Target: curli assembly protein CsgC from Pseudomonas.

Target sequence: MIDVSQLSLSIDAQRHGEAVLIRPQLQSPTPLTLQYRMTVRQSSASGTSSINQSGDLQSGAAGSLVTLSMPSGASCQVHLQVFQDDKLLKEADSDCE

Starting nanobody, numbered sequentially along the chain: QVQLQESGGGLVQAGGSLRLSCTTSGRLSDNYILSWFRQAPGEEREFVGAIILLVDETYYADSVKGRFTISRDNAKNTFYLQMNSLKTEDTAVYYCAAVEIESILNAKDDYYWGQGTQVTVSS

The predicted pose of the binder on its target:
Amino acid sequence: MIDVSQLSLSIDAQRHGEAVLIRPQLQSPTPLTLQYRMTVRQSSASGTSSINQSGDLQSGAAGSLVTLSMPSGASCQVHLQVFQDDKLLKEADSDCE
Amino acid sequence: QVQLQESGGGLVQAGGSLRLSCTTSGRLSDNYILSWFRQAPGEEREFVGAIILLVDETYYADSVKGRFTISRDNAKNTFYLQMNSLKTEDTAVYYCAAVEIESILNAKDDYYWGQGTQVTVSS
Repeated sequence: MIDVSQLSLSIDAQRHGEAVLIRPQLQSPTPLTLQYRMTVRQSSASGTSSINQSGDLQSGAAGSLVTLSMPSGASCQVHLQVFQDDKLLKEADSDCE
Repeated sequence: QVQLQESGGGLVQAGGSLRLSCTTSGRLSDNYILSWFRQAPGEEREFVGAIILLVDETYYADSVKGRFTISRDNAKNTFYLQMNSLKTEDTAVYYCAAVEIESILNAKDDYYWGQGTQVTVSS
């Protein structure tokens, strides 16, 4: 039985030059692993692109790194969801700025 | 604890090519981003390009895309900046840099820098 109010879900997103580094994070007072899905959408003058990453996200450990090119004038939105037994428990959003 | 040394700078005519090298003081883990920056007199230091070792991907500033290429030789602890179709506005001191991904994601400024190498592009 998971107390969702004790989960902390966040997205690290930081620019390095003309790239953005993005990583999901899960914190919990009790060690646990949840399934996650992270969607990164980038919009620019040349169109839109989408990156979908999924897998297991362990509390207290950093998730897999996503990198993307961030050209001038582009925007970036990140959506992160965590699941147990296919049930959505919590979600978070971030931009890449 | 990470030391970097640039080489390969010099004088070259516009339209020409030059390859810069950056040698690190040992094999760097995949947790590093290796980058090139440049600084012209009176200007801020600007990003040129980077390789993110963990995912083996390269990124470039728009001003150099299609003309500059980053590569590496892990046996020599060296990464390179191949500069083609050089323009006079590419004249600058070029610096290589290393930074851990964790430092970037924690918004820290823990870069390791080389001393720089001068590139001069004449018309």

Every structure and outcome here is predicted, with no binding measurements behind it.

## Trial 1

Q: If we introduce L to E at position 54, should we expect the binder to improve?

A: Yes, improvement is expected. In CDR2, L54 rests against target L65. Glutamate keeps that contact and adds a salt bridge to target R23, which probably explains the gain. This becomes the running best, on which trials build until another variant beats it.

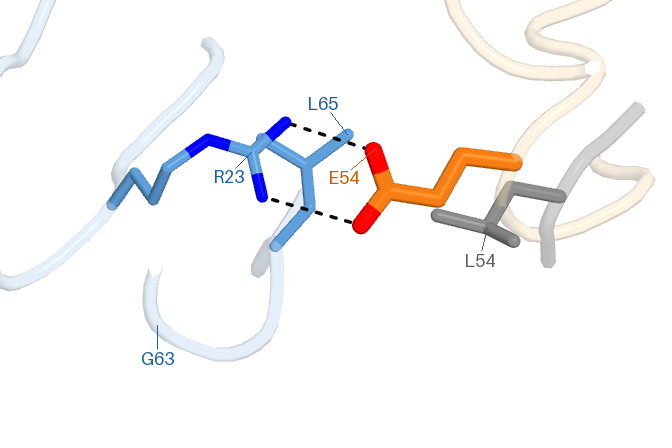
L to E at position 54 (old side chain gray, new orange), with target R23, G63 and L65 in blue. Throughout, dashed lines are the polar contacts of just the one model drawn; some don't hold up in repeat predictions, and the text doesn't count them.

## Trial 2

Q: Does A to L at position 107 enhance predicted affinity over the running best?

A: No, it is comparable. In CDR3, A107 only grazes target Q14. Leucine packs against it, as binder L105 now does, without evident benefit.

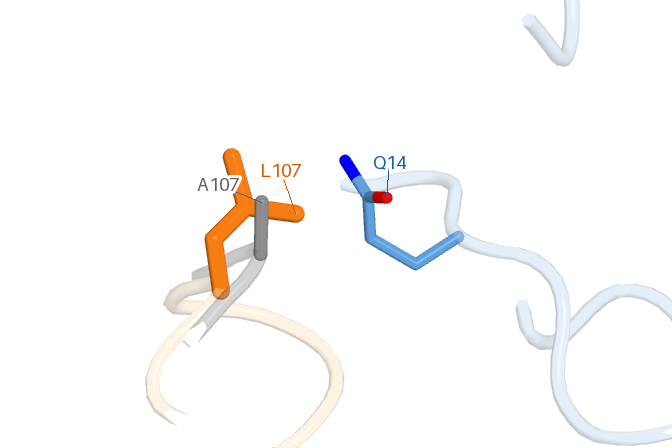
A to L at position 107, beside target Q14.

## Trial 3

Q: Would I regret ordering L to R at position 105 with Y to D at position 111?

A: Probably; predicted binding gets far worse. In CDR3, L105 lies against target D12, L21 and R23, while binder Y111 hydrogen-bonds to target H16. Charges may suit these sites poorly, but the variant cannot be placed reliably.

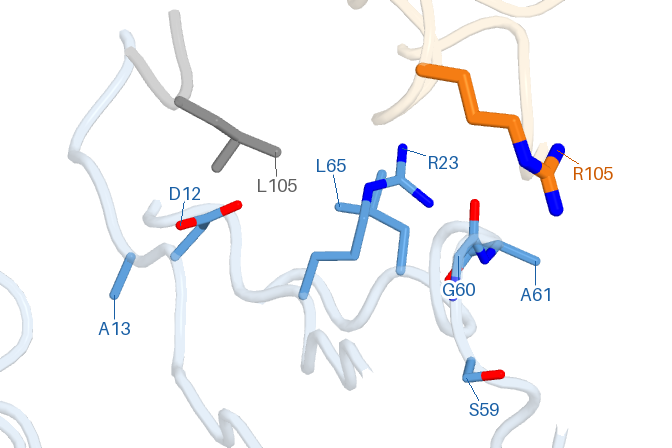
L to R at position 105, overlaid on the earlier pose near target D12, R23 and L65.

## Trial 4

Q: Should we expect improvement from E to Q at position 102 with L to E at position 105?

A: No, expect a large decline. No dependable pose emerges. Glutamine cannot keep binder E102's salt bridge to target R23, and E105 would bring like charge near target D12; either could hurt.

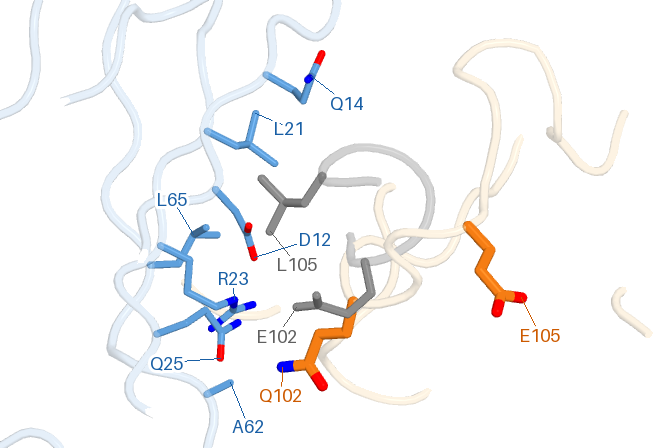
E to Q at position 102 and L to E at position 105, overlaid on the earlier pose near target D12, L21 and R23.

## Trial 5

Q: Does Y to R at both positions 59 and 111 enhance predicted affinity?

A: No, it is diminished. In CDR2, R59 trades tyrosine's hydrogen bonds with target H16 for bonds to target T67 and S69. Binder position 111 also loses its H16 bond, so a looser hold on that histidine may be responsible.

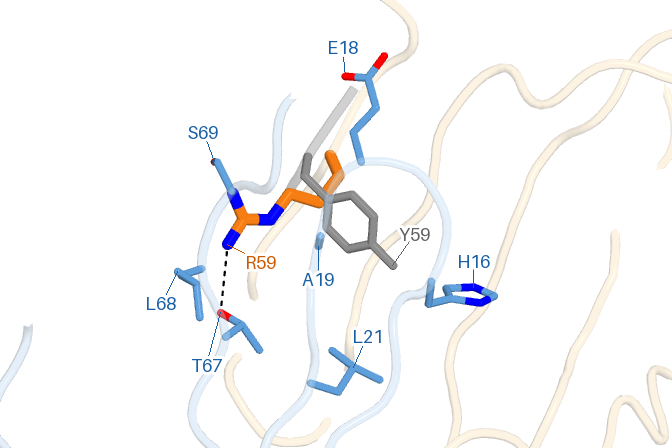
Y to R at position 59, near target H16, T67 and S69.

## Trial 6

Q: Would I regret ordering I to L at position 104 with L to N at position 105?

A: Probably; predicted binding gets worse. Binder L104 still touches target H16 and adds a backbone bond to target Q14. Polar N105 abandons target D12, L21 and R23 for Q14, and binder E102 loses its salt bridge. These losses apparently outweigh the gains.

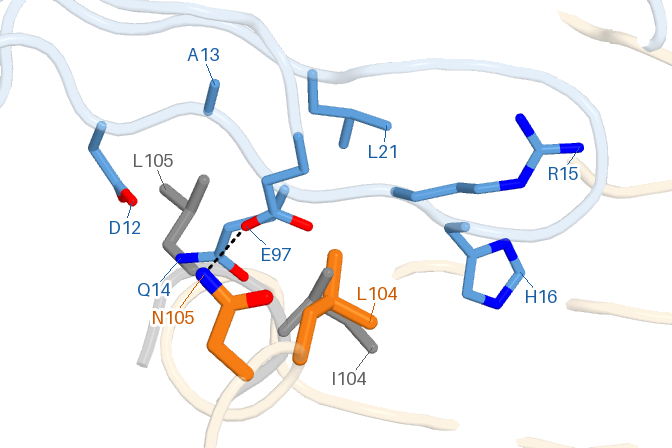
I to L at position 104 and L to N at position 105 near target Q14, H16 and L21, with the old binder overlaid on the new pose.

## Trial 7

Q: If we introduce E to R at position 57 and A to G at position 107, should we expect improvement?

A: No, expect no meaningful change. Either residue at binder position 57 hydrogen-bonds to target T67, suggesting that the sign of the charge matters little. G107, like alanine, just brushes target Q14.

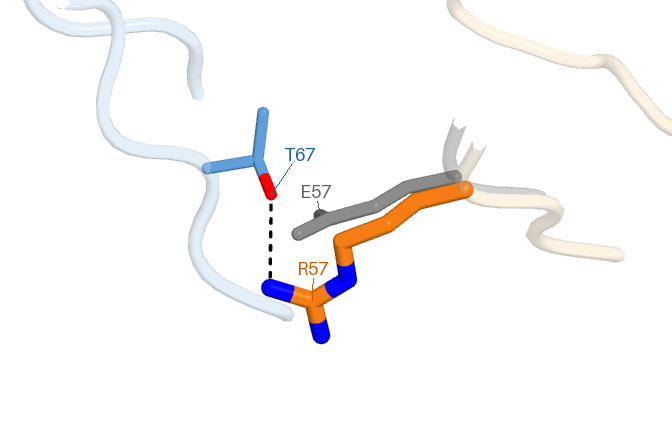
E to R at position 57, beside target T67.

## Trial 8

Q: Does E to G at position 100 enhance predicted affinity over the running best?

A: No, it is diminished. Neither residue steadily touches the target, so contacts do not explain this. Glycine may make CDR3 too flexible.

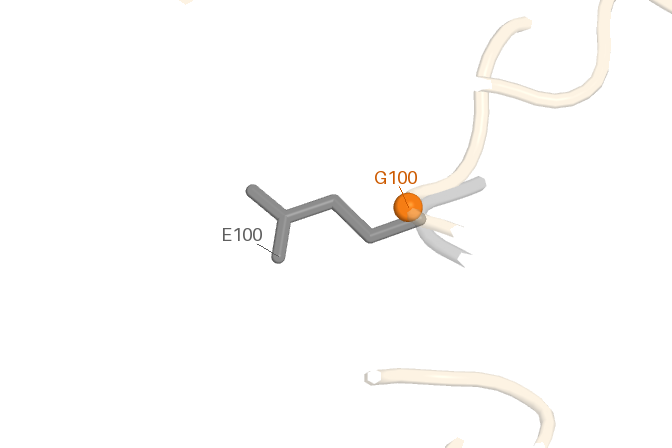
E to G at position 100, with no target residue close enough to draw.

## Trial 9

Q: Would I regret ordering E to L at position 102 with I to Y at position 104?

A: Probably; predicted binding falls sharply. Leucine cannot form binder E102's salt bridge to target R23, and tyrosine may crowd target H16, where isoleucine rests. Without a trustworthy pose, both explanations are tentative.

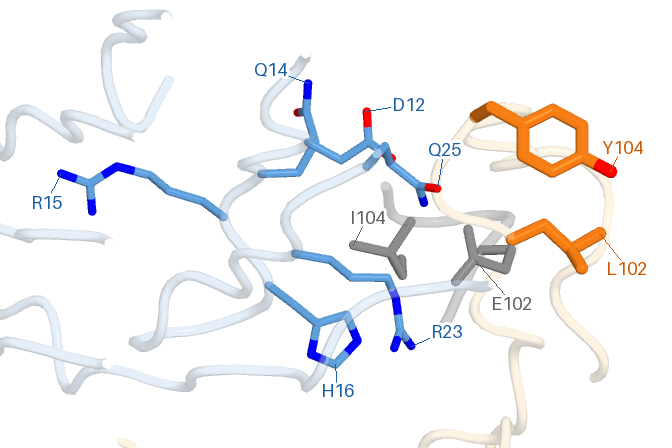
E to L at position 102 and I to Y at position 104, overlaid on the earlier pose near target H16 and R23.

## Trial 10

Q: Should we expect improvement from I to V at position 104 with D to R at position 109?

A: Yes, improvement is expected. Valine preserves packing against target H16. Binder D109 has no lasting contact, whereas the longer arginine hydrogen-bonds to target Q14 and the backbone of target R15. That reach plausibly helps, though neither substitution is tested alone. Both enter the running best.

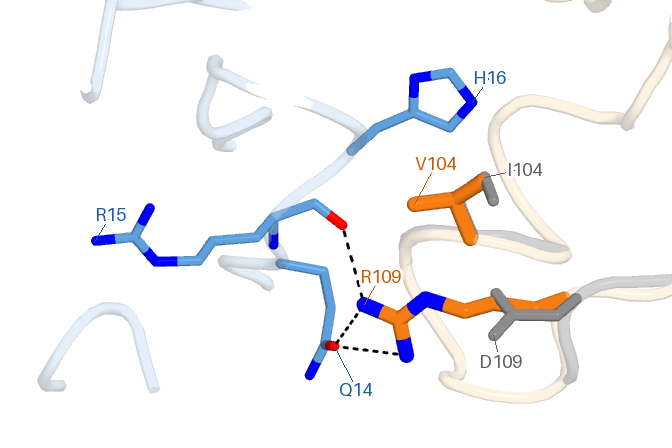
I to V at position 104 and D to R at position 109, with target Q14, R15 and H16.

## Trial 11

Q: Does I to L at position 52 with R to D at position 109 enhance predicted affinity?

A: No, it is greatly diminished. In CDR2, I52 touches target L21 and T67, but the differently branched leucine keeps only L21. Aspartate forfeits arginine's bonds to target Q14 and R15. Both losses may contribute.

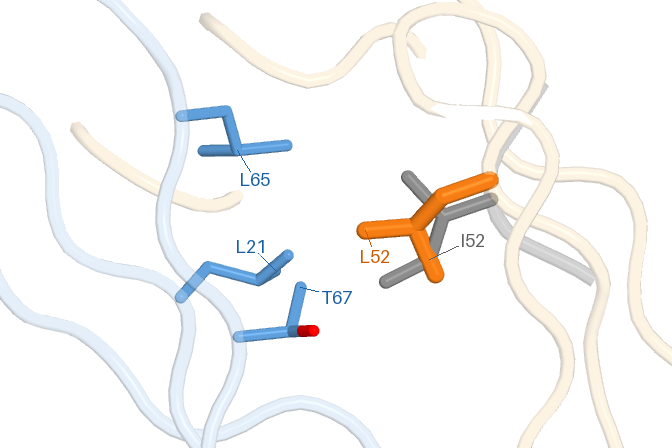
I to L at position 52, with target L21, L65 and T67.

## Trial 12

Q: Would I regret ordering E to F at position 54 with I to Q at position 101?

A: Probably; predicted binding gets far worse. Phenylalanine cannot replace binder E54's salt bridge to target R23, and glutamine puts a polar group where binder I101 meets hydrophobic target L65. The new contacts remain uncertain.

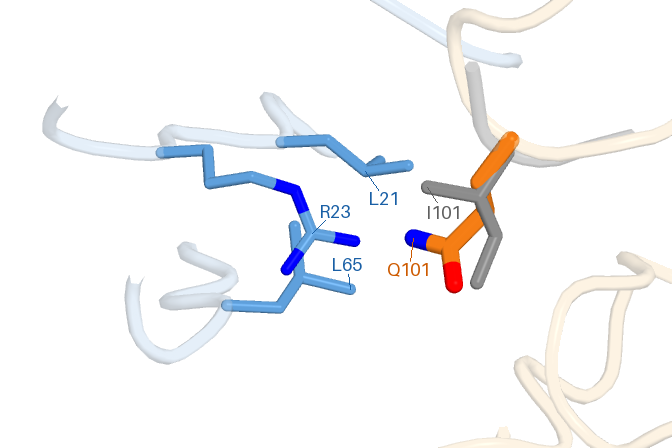
I to Q at position 101, overlaid on the earlier pose near target L21, R23 and L65.

## Trial 13

Q: If we introduce E to L at position 54 and L to V at position 105, should we expect improvement?

A: No, expect a steep decline. Restoring binder L54 removes the charge that pairs with target R23, while valine may be too short to span target D12, L21 and R23. No reliable pose confirms this.

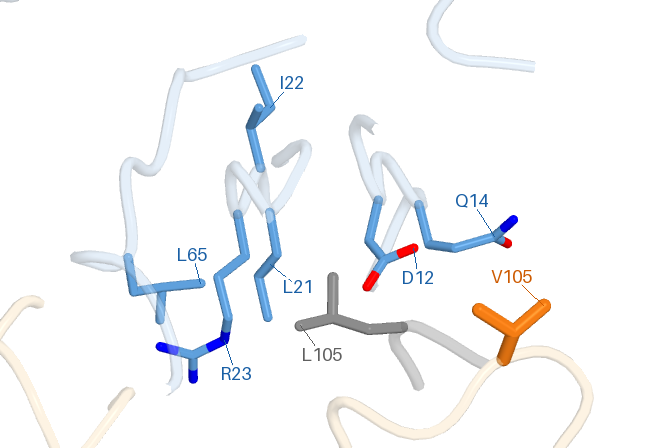
L to V at position 105, overlaid on the earlier pose near target D12, L21 and R23.

## Trial 14

Q: Does E to A at position 57 with E to L at position 100 enhance predicted affinity?

A: Yes, it is enhanced. Alanine gives up a hydrogen bond to target T67, but binder Y59 shifts its bonds from target H16 to T67, and framework F37 now meets H16. Binder position 100 still makes no steady contact, leaving the source of the gain unclear. Both substitutions join the running best.

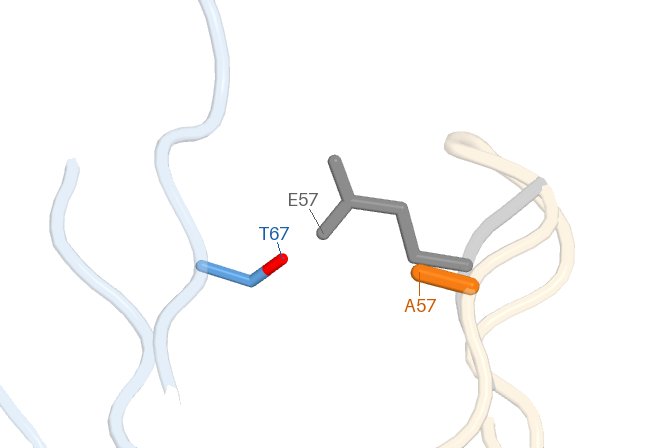
E to A at position 57, beside target T67.

## Trial 15

Q: Would I regret ordering I to H at position 33 with Y to L at position 111?

A: Probably; predicted binding drops steeply. In CDR1, I33 nestles against target H16 and L21, where the more polar histidine may fit poorly. Leucine lacks the hydroxyl that binder Y111 can offer H16. The variant has no convincing placement.

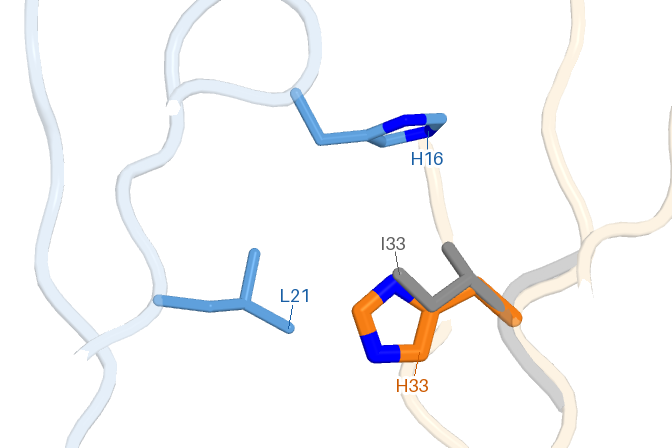
I to H at position 33, overlaid on the earlier pose near target H16 and L21.

## Trial 16

Q: Should we expect improvement from I to T at position 33 with E to F at position 54?

A: No, expect a large decline. Threonine gains a hydrogen bond to target H16 but loses target L21, and binder F37 leaves H16. Phenylalanine touches target L65, as glutamate does. Lost hydrophobic packing, lost charge or both could be responsible.

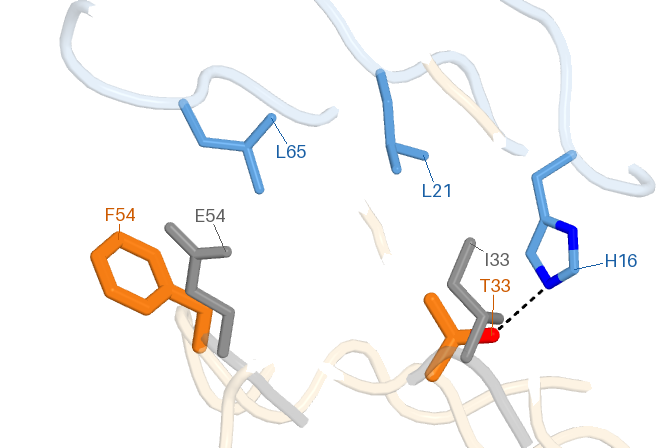
I to T at position 33 and E to F at position 54, with target H16, L21 and L65.

## Trial 17

Q: Does S to D at position 103 with A to G at position 107 enhance predicted affinity?

A: No, it is comparable. Before and after, binder position 103 has no stable contact and position 107 only skims target Q14, so both seem peripheral.

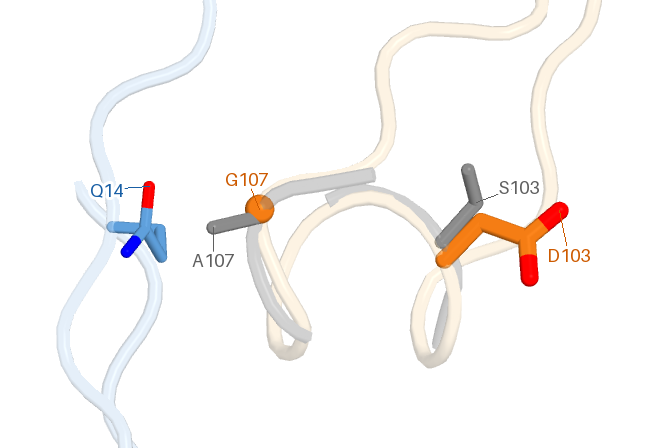
S to D at position 103 and A to G at position 107, with target Q14.

## Trial 18

Q: Is Y to W at position 111 something I'd regret ordering?

A: Probably; predicted binding gets worse. Tryptophan still lies against target H16 but loses tyrosine's hydrogen bond, and binder R109 loses its bonds to target Q14 and R15. Tyrosine's hydroxyl and smaller ring appear to fit better.

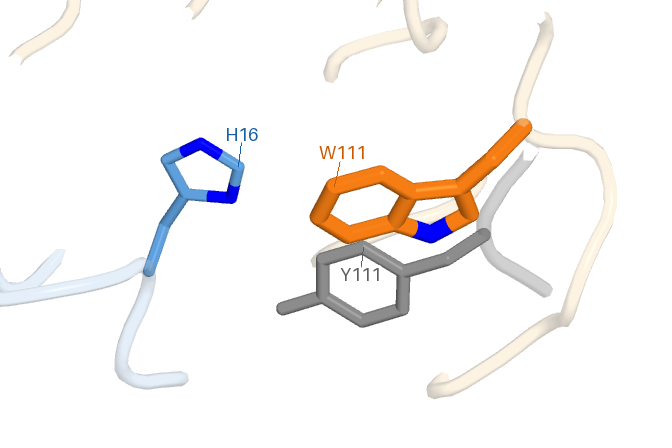
Y to W at position 111, beside target H16.

## Trial 19

Q: Should we expect improvement from I to V at position 33 with N to H at position 106?

A: No, expect no meaningful change. Valine keeps target H16 but loses target L21, suggesting that this contact is dispensable. Histidine grazes target D12, where asparagine makes no steady contact.

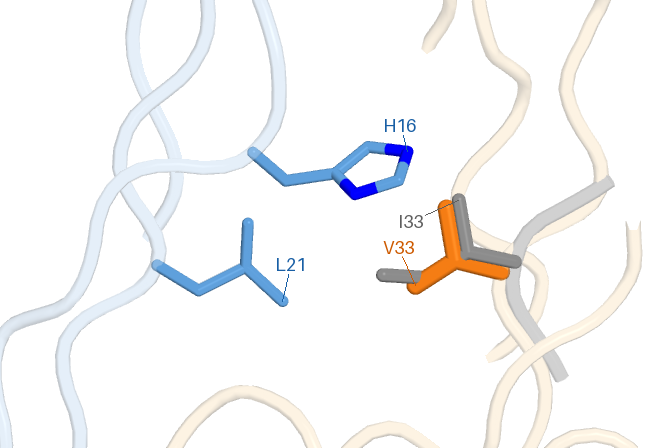
I to V at position 33, with target H16 and L21.

## The overall best

The design from trial 14 is predicted to bind far better than the start. It carries L to E at position 54, E to A at position 57, E to L at position 100, I to V at position 104 and D to R at position 109.

Final sequence: QVQLQESGGGLVQAGGSLRLSCTTSGRLSDNYILSWFRQAPGEEREFVGAIILEVDATYYADSVKGRFTISRDNAKNTFYLQMNSLKTEDTAVYYCAAVLIESVLNAKRDYYWGQGTQVTVSS

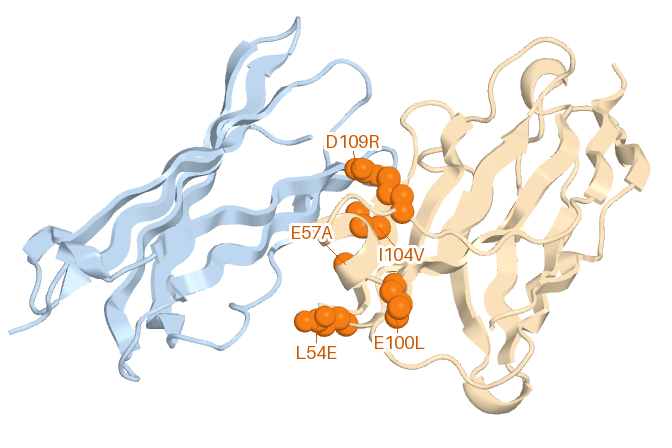
The final complex, with the target pale blue, the binder pale orange and substituted side chains as orange spheres.

## What this target wants

The predictions favor surrounding target H16 with a hydrophobic residue at binder position 33 and a hydrogen-bonding tyrosine at 111. They also favor aliphatic cover for target L21 and L65, supplied by binder I52, I101 and L105.

Around this core, binder Y59 bonds to target T67, and binder R109 reaches target Q14 and R15. Glutamate is favored at binder position 54, although its salt bridge to target R23 is absent from the final model. Binder positions 57, 103, 106 and 107 appear tolerant.

The predictions argue against glycine at binder position 100 and tryptophan at 111. Less certainly, because these substitutions come in pairs, they favor keeping binder I52 and E102 and avoiding polar residues at 33 or 101 and polar or shorter ones at 105.